The target is an intracellular proteinase inhibitor BsuPI domain-containing protein from an unclassified member of the Pseudonocardiaceae, and the sequence used may be a single domain of it. Its site combines β-strand residues with loops bearing aromatic and charged side chains. All structures and binding outcomes described here are computed, and none comes from an experiment.

Target sequence: MIKLGAGRNQPEYKVGQHPVLRIAITNTGPVACFRDVDAALQEVLVLSGDGQARVWSSNDCWPWGGKDVRLLKPNEEVFNDVTWFGNTSTPGCNEKRVTVGAGAYQVVPKLGPLQGPGQPFAIVP

Starting minibinder, 89 residues: NDRPFTLLELLEAMETPELQEVFRALGAYEESGSARSLRRLRRAYRRHRRLVDRWLRSLERLVRAGVPMTDRRLKDGGRFLRRVRRIAG

Predicted structure:
């Protein structure tokens, strides 16, 4: 069984700061399993605090990867960090990007079709 | 004479149109293998060679200095741009 978690290095940031966001992938089952944890399958998604607006995705401007099939032992955790520049993005990364304002946000982890719970954070002036 | 990028500047450069063109061209070539995609990759590399080389030198300096690679894209970017140089250089 695979559990996804998201993280951020601070609960609060000033506008224009660059949050370091994390995706964590854990085998919570009793048996080792193979899982493709390729970078293109891993996604860190920033949403508005209420989850209604898509703000940024780690994969919008970096969709590339390969294969990274790993044998995950029971309770083994794999995680990766990405830096978000506090601006918007869209798939394809070919639209104007805007620094986001103060407000409530959340970071959501995805691994292919799997999605985990979001973690809240704030941006302040 | 280009000074080395800082860690933050390396990350910012990866999202510039110039390096995005190189990354997209590499991806297209690796997906299709076509002569057209190879020509596109070669053109993109020639157009941005100075930036690619500066980025790779800067990464090497930070790694040798023991700077923690806190973003997964740094290792992948390094691997991709070295591959571009091998294919298109």
């Amino acid at each position: 069984m695979i559990k996804l978690g998201a993280g951020r290095n601070q609960p609060e940031y000033k506008v224009g700061q660059h949050p370091v966001l994390r995706i964590a992938i854990t085998n919570t089952g009793p048996v080792a399993c193979f899982r493709d944890v390729d970078a293109a399958l891993q996604e860190v998604l920033v949403l508005s605090g209420d989850g209604q607006a898509r703000v940024w995705s780690s994969n919008d401007c970096w969709p590339w990867g390969g294969k990274d099939v790993r044998l995950l032992k029971p309770n083994e955790e794999v995680f990766n960090d990405v830096t978000w520049f506090g601006n918007t993005s869209t798939p394809g990364c070919n639209e104007k990007r805007v620094t986001v304002g103060a407000g409530a946000y959340q970071v959501v982890p995805k691994l292919g079709p799997l999605q985990g719970p979001g973690q809240p954070f704030a941006i302040v002036p | 004479n280009d000074r080395p990028f800082t860690l933050l500047e390396l990350l910012e450069a990866m999202e510039t149109p110039e390096l995005q063109e190189v990354f997209r061209a590499l991806g297209a070539y690796e997906e299709s293998g076509s002569a057209r995609s190879l020509r596109r990759l070669r053109r993109a590399y020639r157009r941005h060679r100075r930036l690619v080389d500066r980025w790779l030198r800067s990464l090497e300096r930070l790694v040798r200095a023991g700077v923690p690679m806190t973003d997964r894209r740094l290792k992948d970017g390094g691997r991709f741009l070295r591959r571009v140089r091998r294919i298109a250089g």

Initially, binder helices 1 and 2 lie against target His18, Cys61, Trp62, Trp64, Thr83, Phe85 and Arg97. A binder loop and helix 4 meet the target strand from Asn80 to Thr83, and helix 4 also reaches the tryptophans. Each step mutates the reference, meaning the best design so far, and is compared with it.

## Step 1: Leu8 and Glu12

Binder helix 1 is mutated from leucine 8 to isoleucine and glutamate 12 to aspartate. The original residues rest on target His18 and Phe85, respectively. The pair is computed to be unfavorable and is dropped. Asp12 still meets Phe85, but Ile8 only grazes His18 and Phe85. Reduced reach may be responsible, although neither mutation is tested alone.

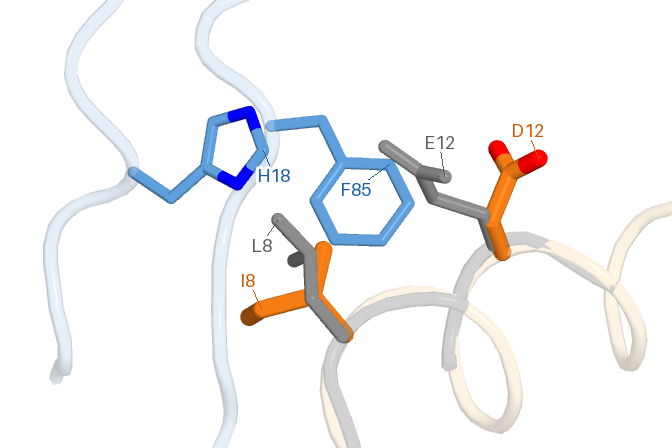
Leucine 8 to isoleucine and glutamate 12 to aspartate beside target His18 and Phe85, with old side chains gray, new ones orange and target residues blue. These views use one predicted model apiece and draw its polar contacts as dashes; the text follows the consensus of the predictions, so the two can differ.

## Step 2: Asp71

Mutating aspartate 71 to tyrosine replaces a binder loop residue that touches target Val82 and hydrogen-bonds to the backbone and side chain of Thr83. The change is predicted to be harmful. Tyr71 lies against target Asp81 instead, and binder Arg73 also loses its bond to Thr83. New bonds between binder Thr70 and Asp81 apparently do not compensate.

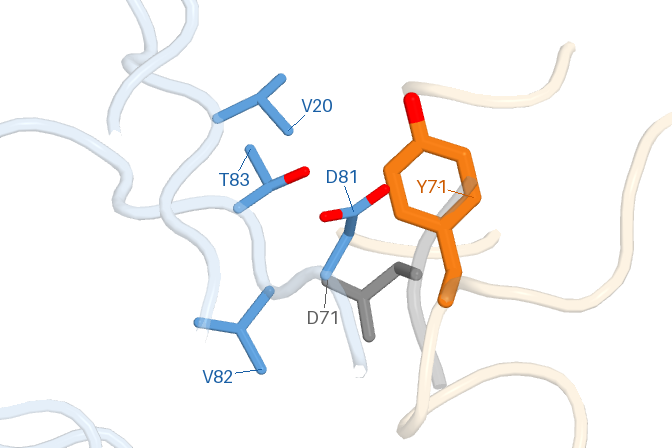
Aspartate 71 to tyrosine, with target Asp81, Val82 and Thr83.

## Step 3: Phe23

In binder helix 2, phenylalanine 23 to leucine removes a ring that sits against target Trp62 and Trp64. This is predicted to be harmless but brings no gain, so the reference stays. Leu23 touches the same tryptophans, suggesting that an aliphatic side chain can serve here.

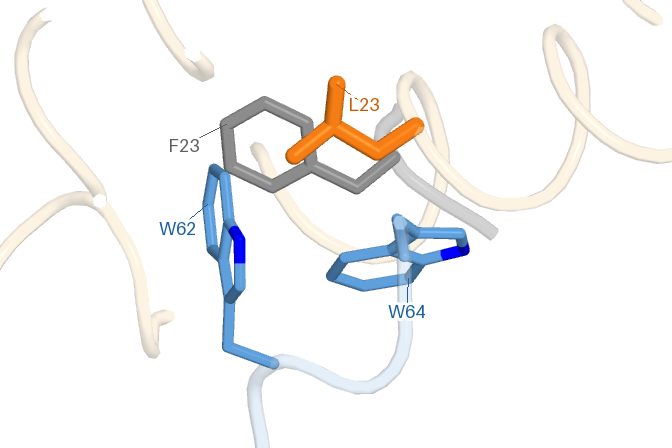
Phenylalanine 23 to leucine, with target Trp62 and Trp64.

## Step 4: Arg72

The mutation is arginine 72 to isoleucine, in binder helix 4. The arginine hydrogen-bonds to target Asn59, contacts Asn80 and Val82, and pairs backbone to backbone with Asp81. The computed effect is neutral, and the reference is unchanged. Ile72 contacts target Ala39 and Asn80 and preserves the backbone bond, so the arginine side chain appears dispensable.

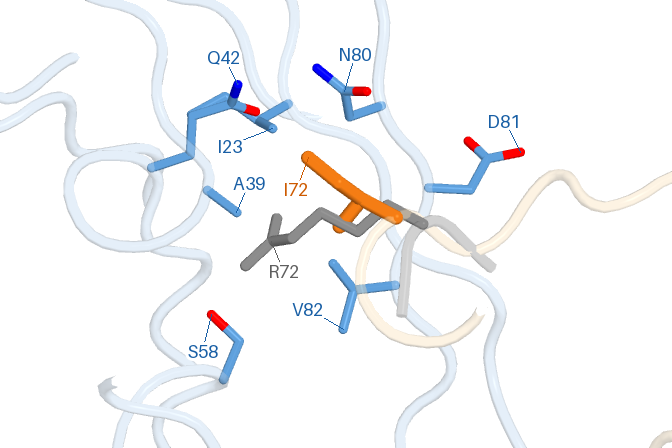
Arginine 72 to isoleucine, with target Ala39, Asn80, Asp81 and Val82.

## Step 5: Asp71 and Arg73

This step combines aspartate 71 to alanine with arginine 73 to glutamate. Both original binder residues hydrogen-bond to target Thr83, while Asp71 also touches Val82 and Arg73 touches Trp62. The combination is computed to be unfavorable. Ala71 merely brushes target Asp81, and Glu73 keeps the Thr83 backbone bond but leaves Trp62 for Val82. Either mutation could account for the decline.

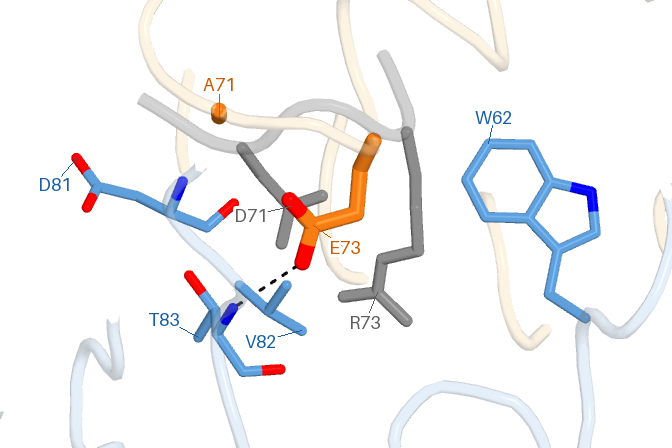
Aspartate 71 to alanine and arginine 73 to glutamate, with target Trp62, Asp81, Val82 and Thr83.

## Step 6: Asp71

Aspartate 71 to threonine places a branched, uncharged residue where the binder meets target Val82 and Thr83. It is predicted to be harmful, leaving the starting design as the reference. Thr71 has no persistent target contact, and binder Leu11 parts from target Phe85. In this background, the rearranged contacts seem not to replace those lost.

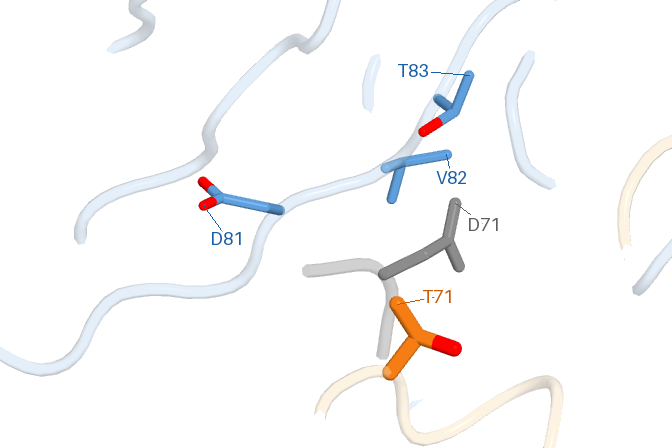
Aspartate 71 to threonine, with target Asp81, Val82 and Thr83.

## Step 7: Gly27

Glycine 27 to phenylalanine adds a side chain to binder helix 2, at a position that scarcely reaches target Trp64. The mutation is computed to be favorable and enters the reference. Phe27 packs against Trp64, probably burying indole surface that glycine leaves uncovered. Replacing glycine may also steady the helix.

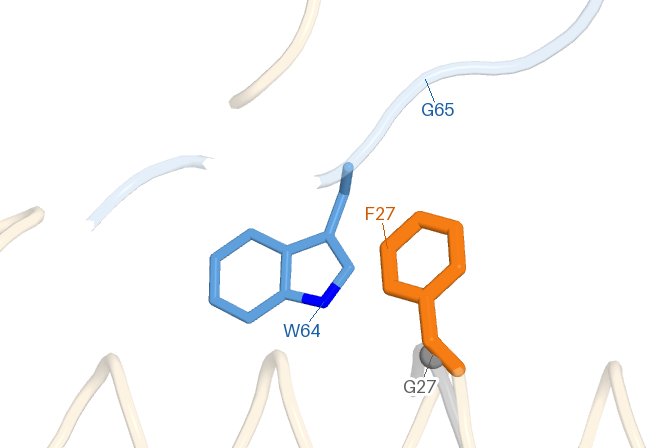
Glycine 27 to phenylalanine, with target Trp64 and Gly65.

## Step 8: Arg24 and Phe80

The binder receives arginine 24 to lysine and phenylalanine 80 to tyrosine. In the reference, Arg24 lies on target Trp64, and Phe80 on Trp62 and Trp64. Together the mutations are predicted to be helpful, and both are carried forward.

Lys24 stays on Trp64 and adds hydrogen bonds to target Asn94 and the Gly92 backbone, while Tyr80 keeps only Trp62. Binder Gln20 gains packing against target Cys61 and Cys93, although binder Arg72 loses its bonds to Asn59 and Asp81. Closer engagement of the target loop around Gly92 is a plausible cause, but neither mutation can be credited separately.

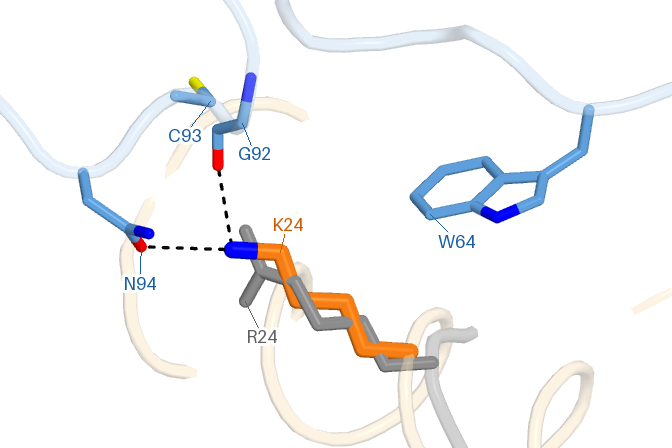
Arginine 24 to lysine, with target Trp64, Gly92, Cys93 and Asn94.

## Step 9: Gln20 and Phe23

Glutamine 20 to arginine is paired with phenylalanine 23 to tyrosine. Binder Gln20 bonds to the target Cys61 backbone and touches Cys61 and Cys93, and Phe23 meets Trp62 and Trp64. The prediction is essentially unchanged, and neither is kept. Tyr23 retains the tryptophan contacts. Arg20 adds Trp64 packing and a bond to the target Gly92 backbone, but binder Lys24 loses its bonds to Gly92 and Asn94, so gains and losses may cancel.

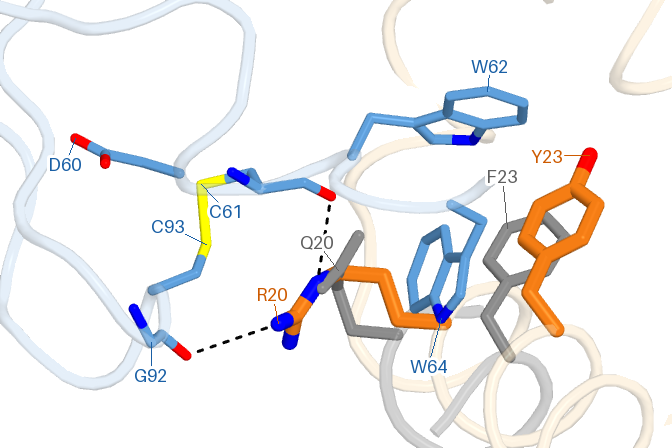
Glutamine 20 to arginine and phenylalanine 23 to tyrosine, with target Cys61, Trp62, Trp64 and Gly92.

## Step 10: Phe23 and Arg72

Here phenylalanine 23 to tyrosine accompanies arginine 72 to serine. Binder Phe23 rests on the target tryptophans, while Arg72 now touches target Ala39 and lies near the like-charged Arg70. The pair is predicted to be harmless, without displacing the reference. Tyr23 packs as before, and Ser72 hydrogen-bonds to target Asn80. Relieving the charge repulsion seems to offer little net benefit.

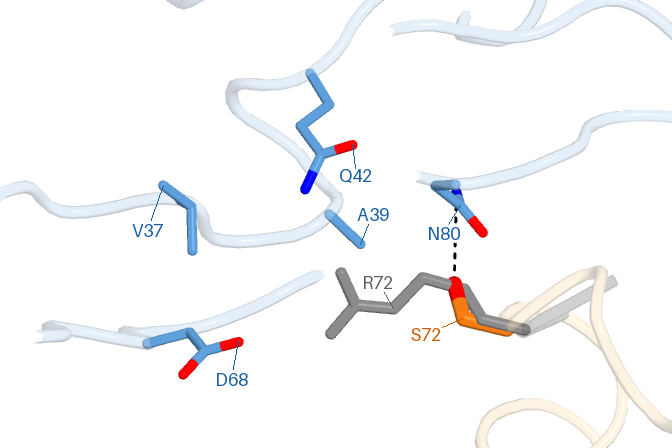
Arginine 72 to serine, with target Ala39 and Asn80.

## Step 11: Glu15

Glutamate 15 to histidine alters a binder helix 1 residue that contacts target Cys61 and Phe85 and forms a salt bridge with Arg97. The mutation is computed to be strongly unfavorable. His15 keeps only Cys61, and binder Gln20 and Lys24 lose some of their loop contacts. A mostly uncharged imidazole probably cannot replace the carboxylate opposite Arg97.

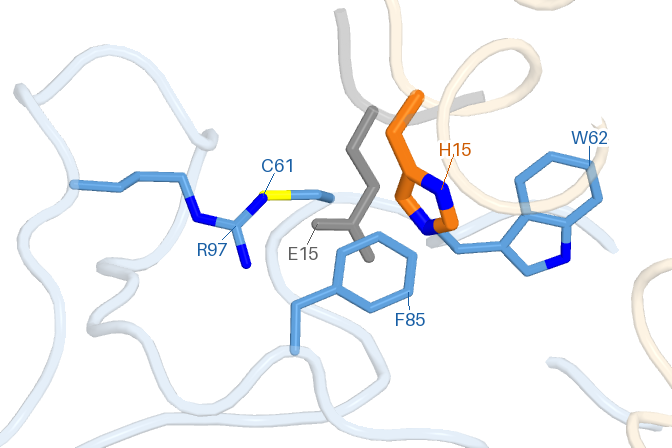
Glutamate 15 to histidine, with target Cys61, Phe85 and Arg97.

## Step 12: Arg73

Arginine 73 to serine shortens a binder residue that lies against target Trp62 and bonds to the Thr83 backbone. The predicted effect is harmful. Ser73 makes no lasting contact, and binder Gln20 and Lys24 again lose loop contacts. Serine is presumably too short to span the tryptophan and the strand.

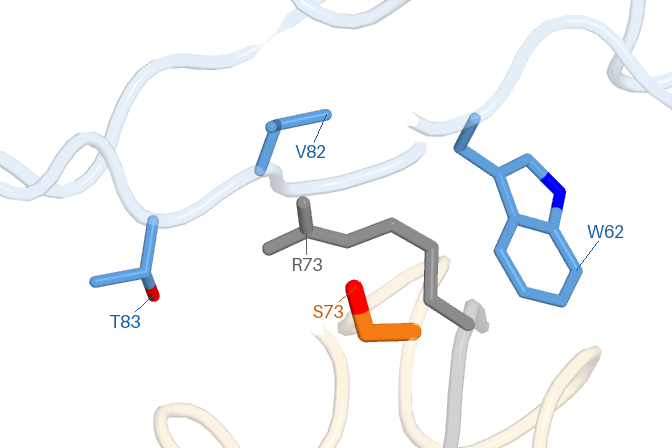
Arginine 73 to serine, with target Trp62, Val82 and Thr83.

## Step 13: Leu11

In binder helix 1, leucine 11 to isoleucine reshapes a side chain that touches target Phe85. This is computed to be neutral and is not adopted. Ile11 reaches target Thr83 as well as Phe85, while binder Glu15 loses its Phe85 contact. The packing appears to be simply redistributed.

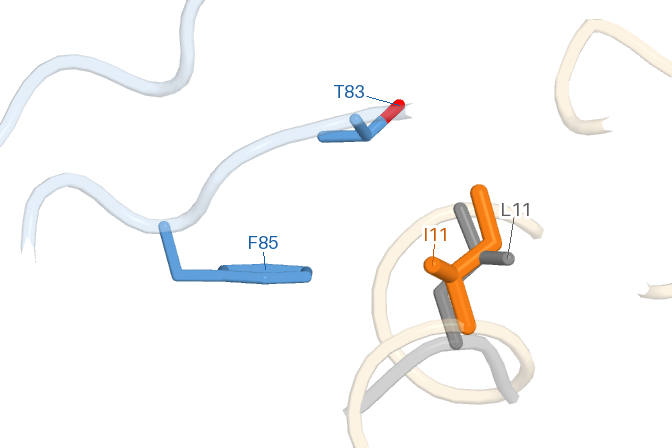
Leucine 11 to isoleucine, with target Thr83 and Phe85.

## Step 14: Leu8 and Phe27

The mutations are leucine 8 to valine and phenylalanine 27 to glutamine. Binder Leu8 contacts target His18 and Phe85, and Phe27 lies on Trp64. Jointly they are predicted to be harmful. Val8 only skims its partners, whereas Gln27 still meets Trp64. A shorter side chain at position 8, a more polar cover for the tryptophan, or both may be responsible.

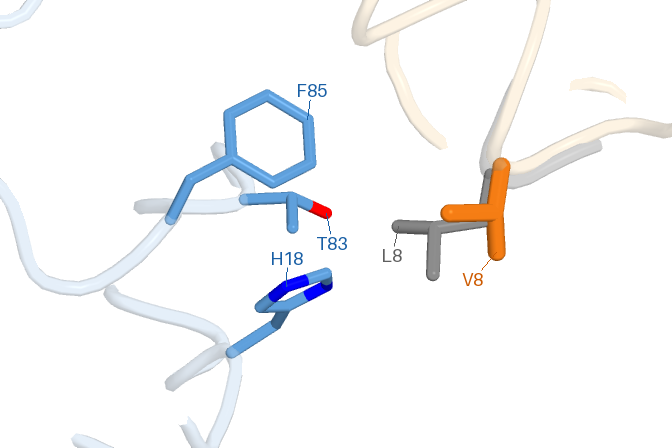
Leucine 8 to valine, with target His18, Thr83 and Phe85.

## Step 15: Thr70 and Arg73

Threonine 70 to histidine is made together with arginine 73 to methionine. Binder Thr70 has marginal contact with target Asp81, and Arg73 engages Trp62 and the Thr83 backbone. The variant is computed to be highly unfavorable. His70 remains peripheral, and Met73 keeps Trp62 but lacks the hydrogen bond; binder Gln20 and Lys24 also lose loop contacts. Nonpolar packing alone may be insufficient at position 73, although a contribution from His70 cannot be excluded.

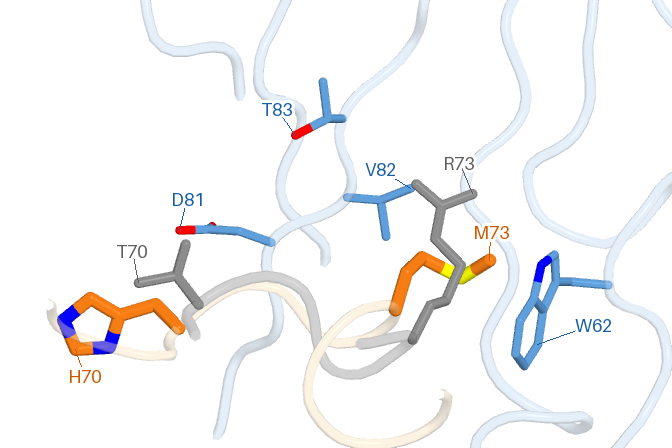
Threonine 70 to histidine and arginine 73 to methionine, with target Trp62, Asp81 and Thr83.

## Step 16: Asp71

Aspartate 71 to serine replaces a binder residue whose contact is now limited to the target Thr83 backbone. It is predicted to be harmless, and the reference stands. Ser71 has no stable contact, and binder Arg73 shifts its hydrogen bond from the Thr83 backbone to that of target Ser58. The contacts do not readily explain why serine is tolerated when threonine is not, though the reference has changed since step 6.

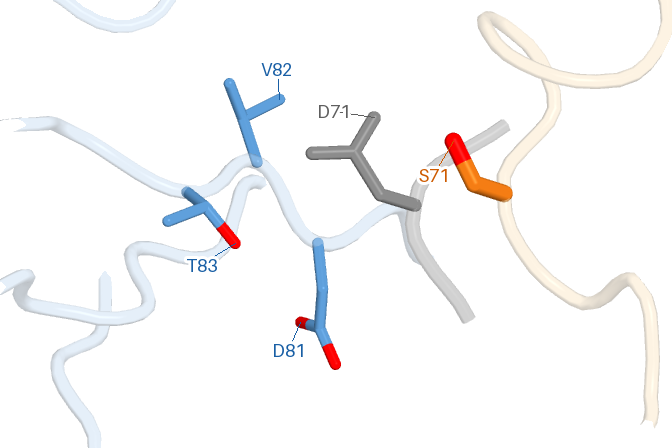
Aspartate 71 to serine, with target Asp81, Val82 and Thr83.

## Step 17: Arg72

Arginine 72 to lysine conserves the charge of a binder residue that touches target Ala39 near Arg70. The computed outcome is neutral, so arginine is retained. Lys72 contacts target Asn80 and remains close to Arg70, consistent with a position that accepts varied side chains.

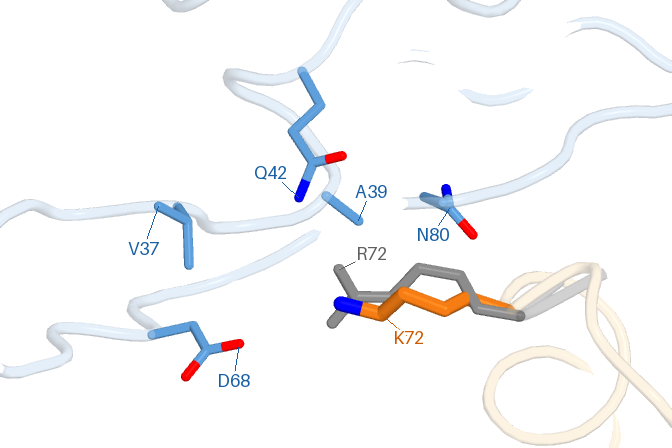
Arginine 72 to lysine, with target Ala39, Asp68 and Asn80.

## Step 18: Glu15 and Asp71

This step joins glutamate 15 to lysine with aspartate 71 to serine. Binder Glu15 pairs with target Arg97 and touches Cys61 and Phe85, while Asp71 bonds to the Thr83 backbone. The combination is predicted to be severely harmful. The binder cannot be placed reliably, so no new contacts can be assigned. Because Ser71 alone is tolerated, the likely cause is a positive charge facing Arg97.

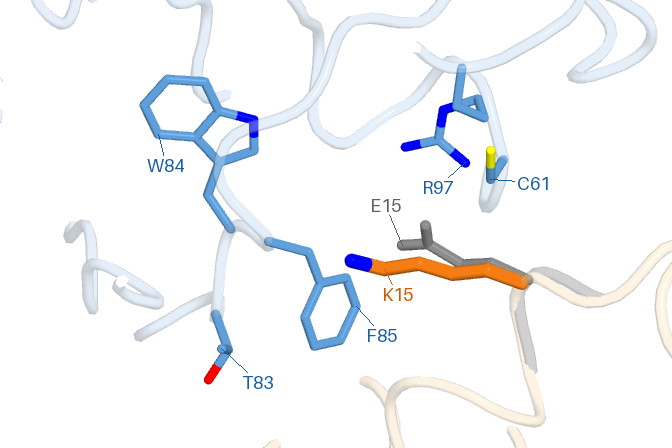
Glutamate 15 to lysine, with the variant overlaid on the earlier design's pose beside target Cys61, Phe85 and Arg97.

## Step 19: Asp71

Aspartate 71 to glutamate lengthens the binder residue that bonds to the target Thr83 backbone. The mutation is computed to be favorable and is kept. Glu71 preserves that bond, adds bonding to the Thr83 side chain, and lies along target Asp81, Val82 and Thr83. Binder Arg72 gains contacts with target Val37, Asp68 and Asn80, while binder Leu11 leaves Phe85. The extra methylene probably lets the side chain follow the strand while still presenting its carboxylate to Thr83.

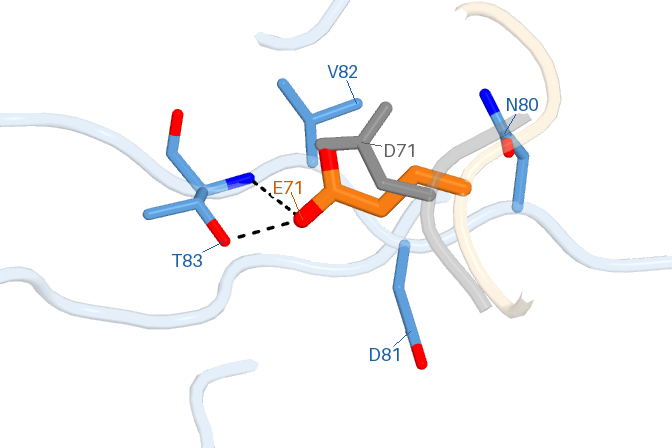
Aspartate 71 to glutamate, with target Asn80, Asp81, Val82 and Thr83.

## Final design and target preferences

The best design is that of step 19, which is predicted to be far more favorable than the start and has a confidently modelled interface. It carries arginine 24 to lysine, glycine 27 to phenylalanine, aspartate 71 to glutamate and phenylalanine 80 to tyrosine.

Final sequence: NDRPFTLLELLEAMETPELQEVFKALFAYEESGSARSLRRLRRAYRRHRRLVDRWLRSLERLVRAGVPMTERRLKDGGRYLRRVRRIAG

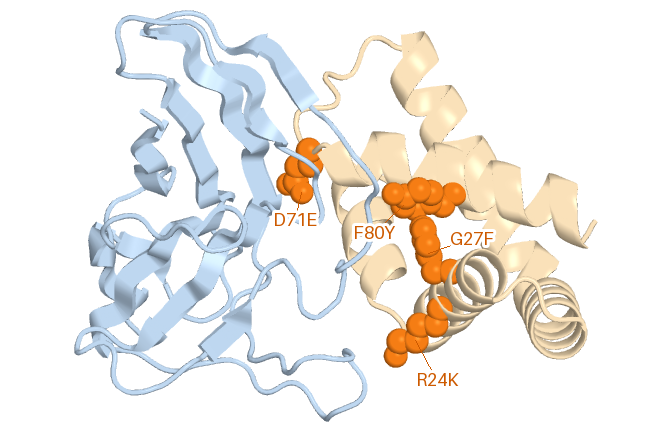
The final complex, with the target pale blue, the binder pale orange and side chains that differ from the start as orange spheres.

The predictions favor a binder that covers target Trp62 and Trp64 and secures polar contacts around them. Binder Met14, Phe23, Phe27 and Tyr80 supply the cover, with an aromatic ring preferred to glycine at position 27. The main polar anchors appear to be glutamate at 15 opposite target Arg97, glutamate at 71 along the strand at Thr83, and arginine at 73 linking Trp62 to that strand. Binder Gln20 and Lys24 engage the target loops at Cys61 and Gly92, although Lys24 is supported only in combination with Tyr80.

There is latitude at binder position 23 for leucine or tyrosine, at 11 for isoleucine, and at 72 for nonpolar, small polar or basic residues. The predictions argue against histidine or lysine at 15, serine at 73, and tyrosine or threonine at 71. With less certainty, because they occur only in paired mutations, they also disfavor β-branched residues at 8, glutamine at 27, and glutamate or methionine at 73.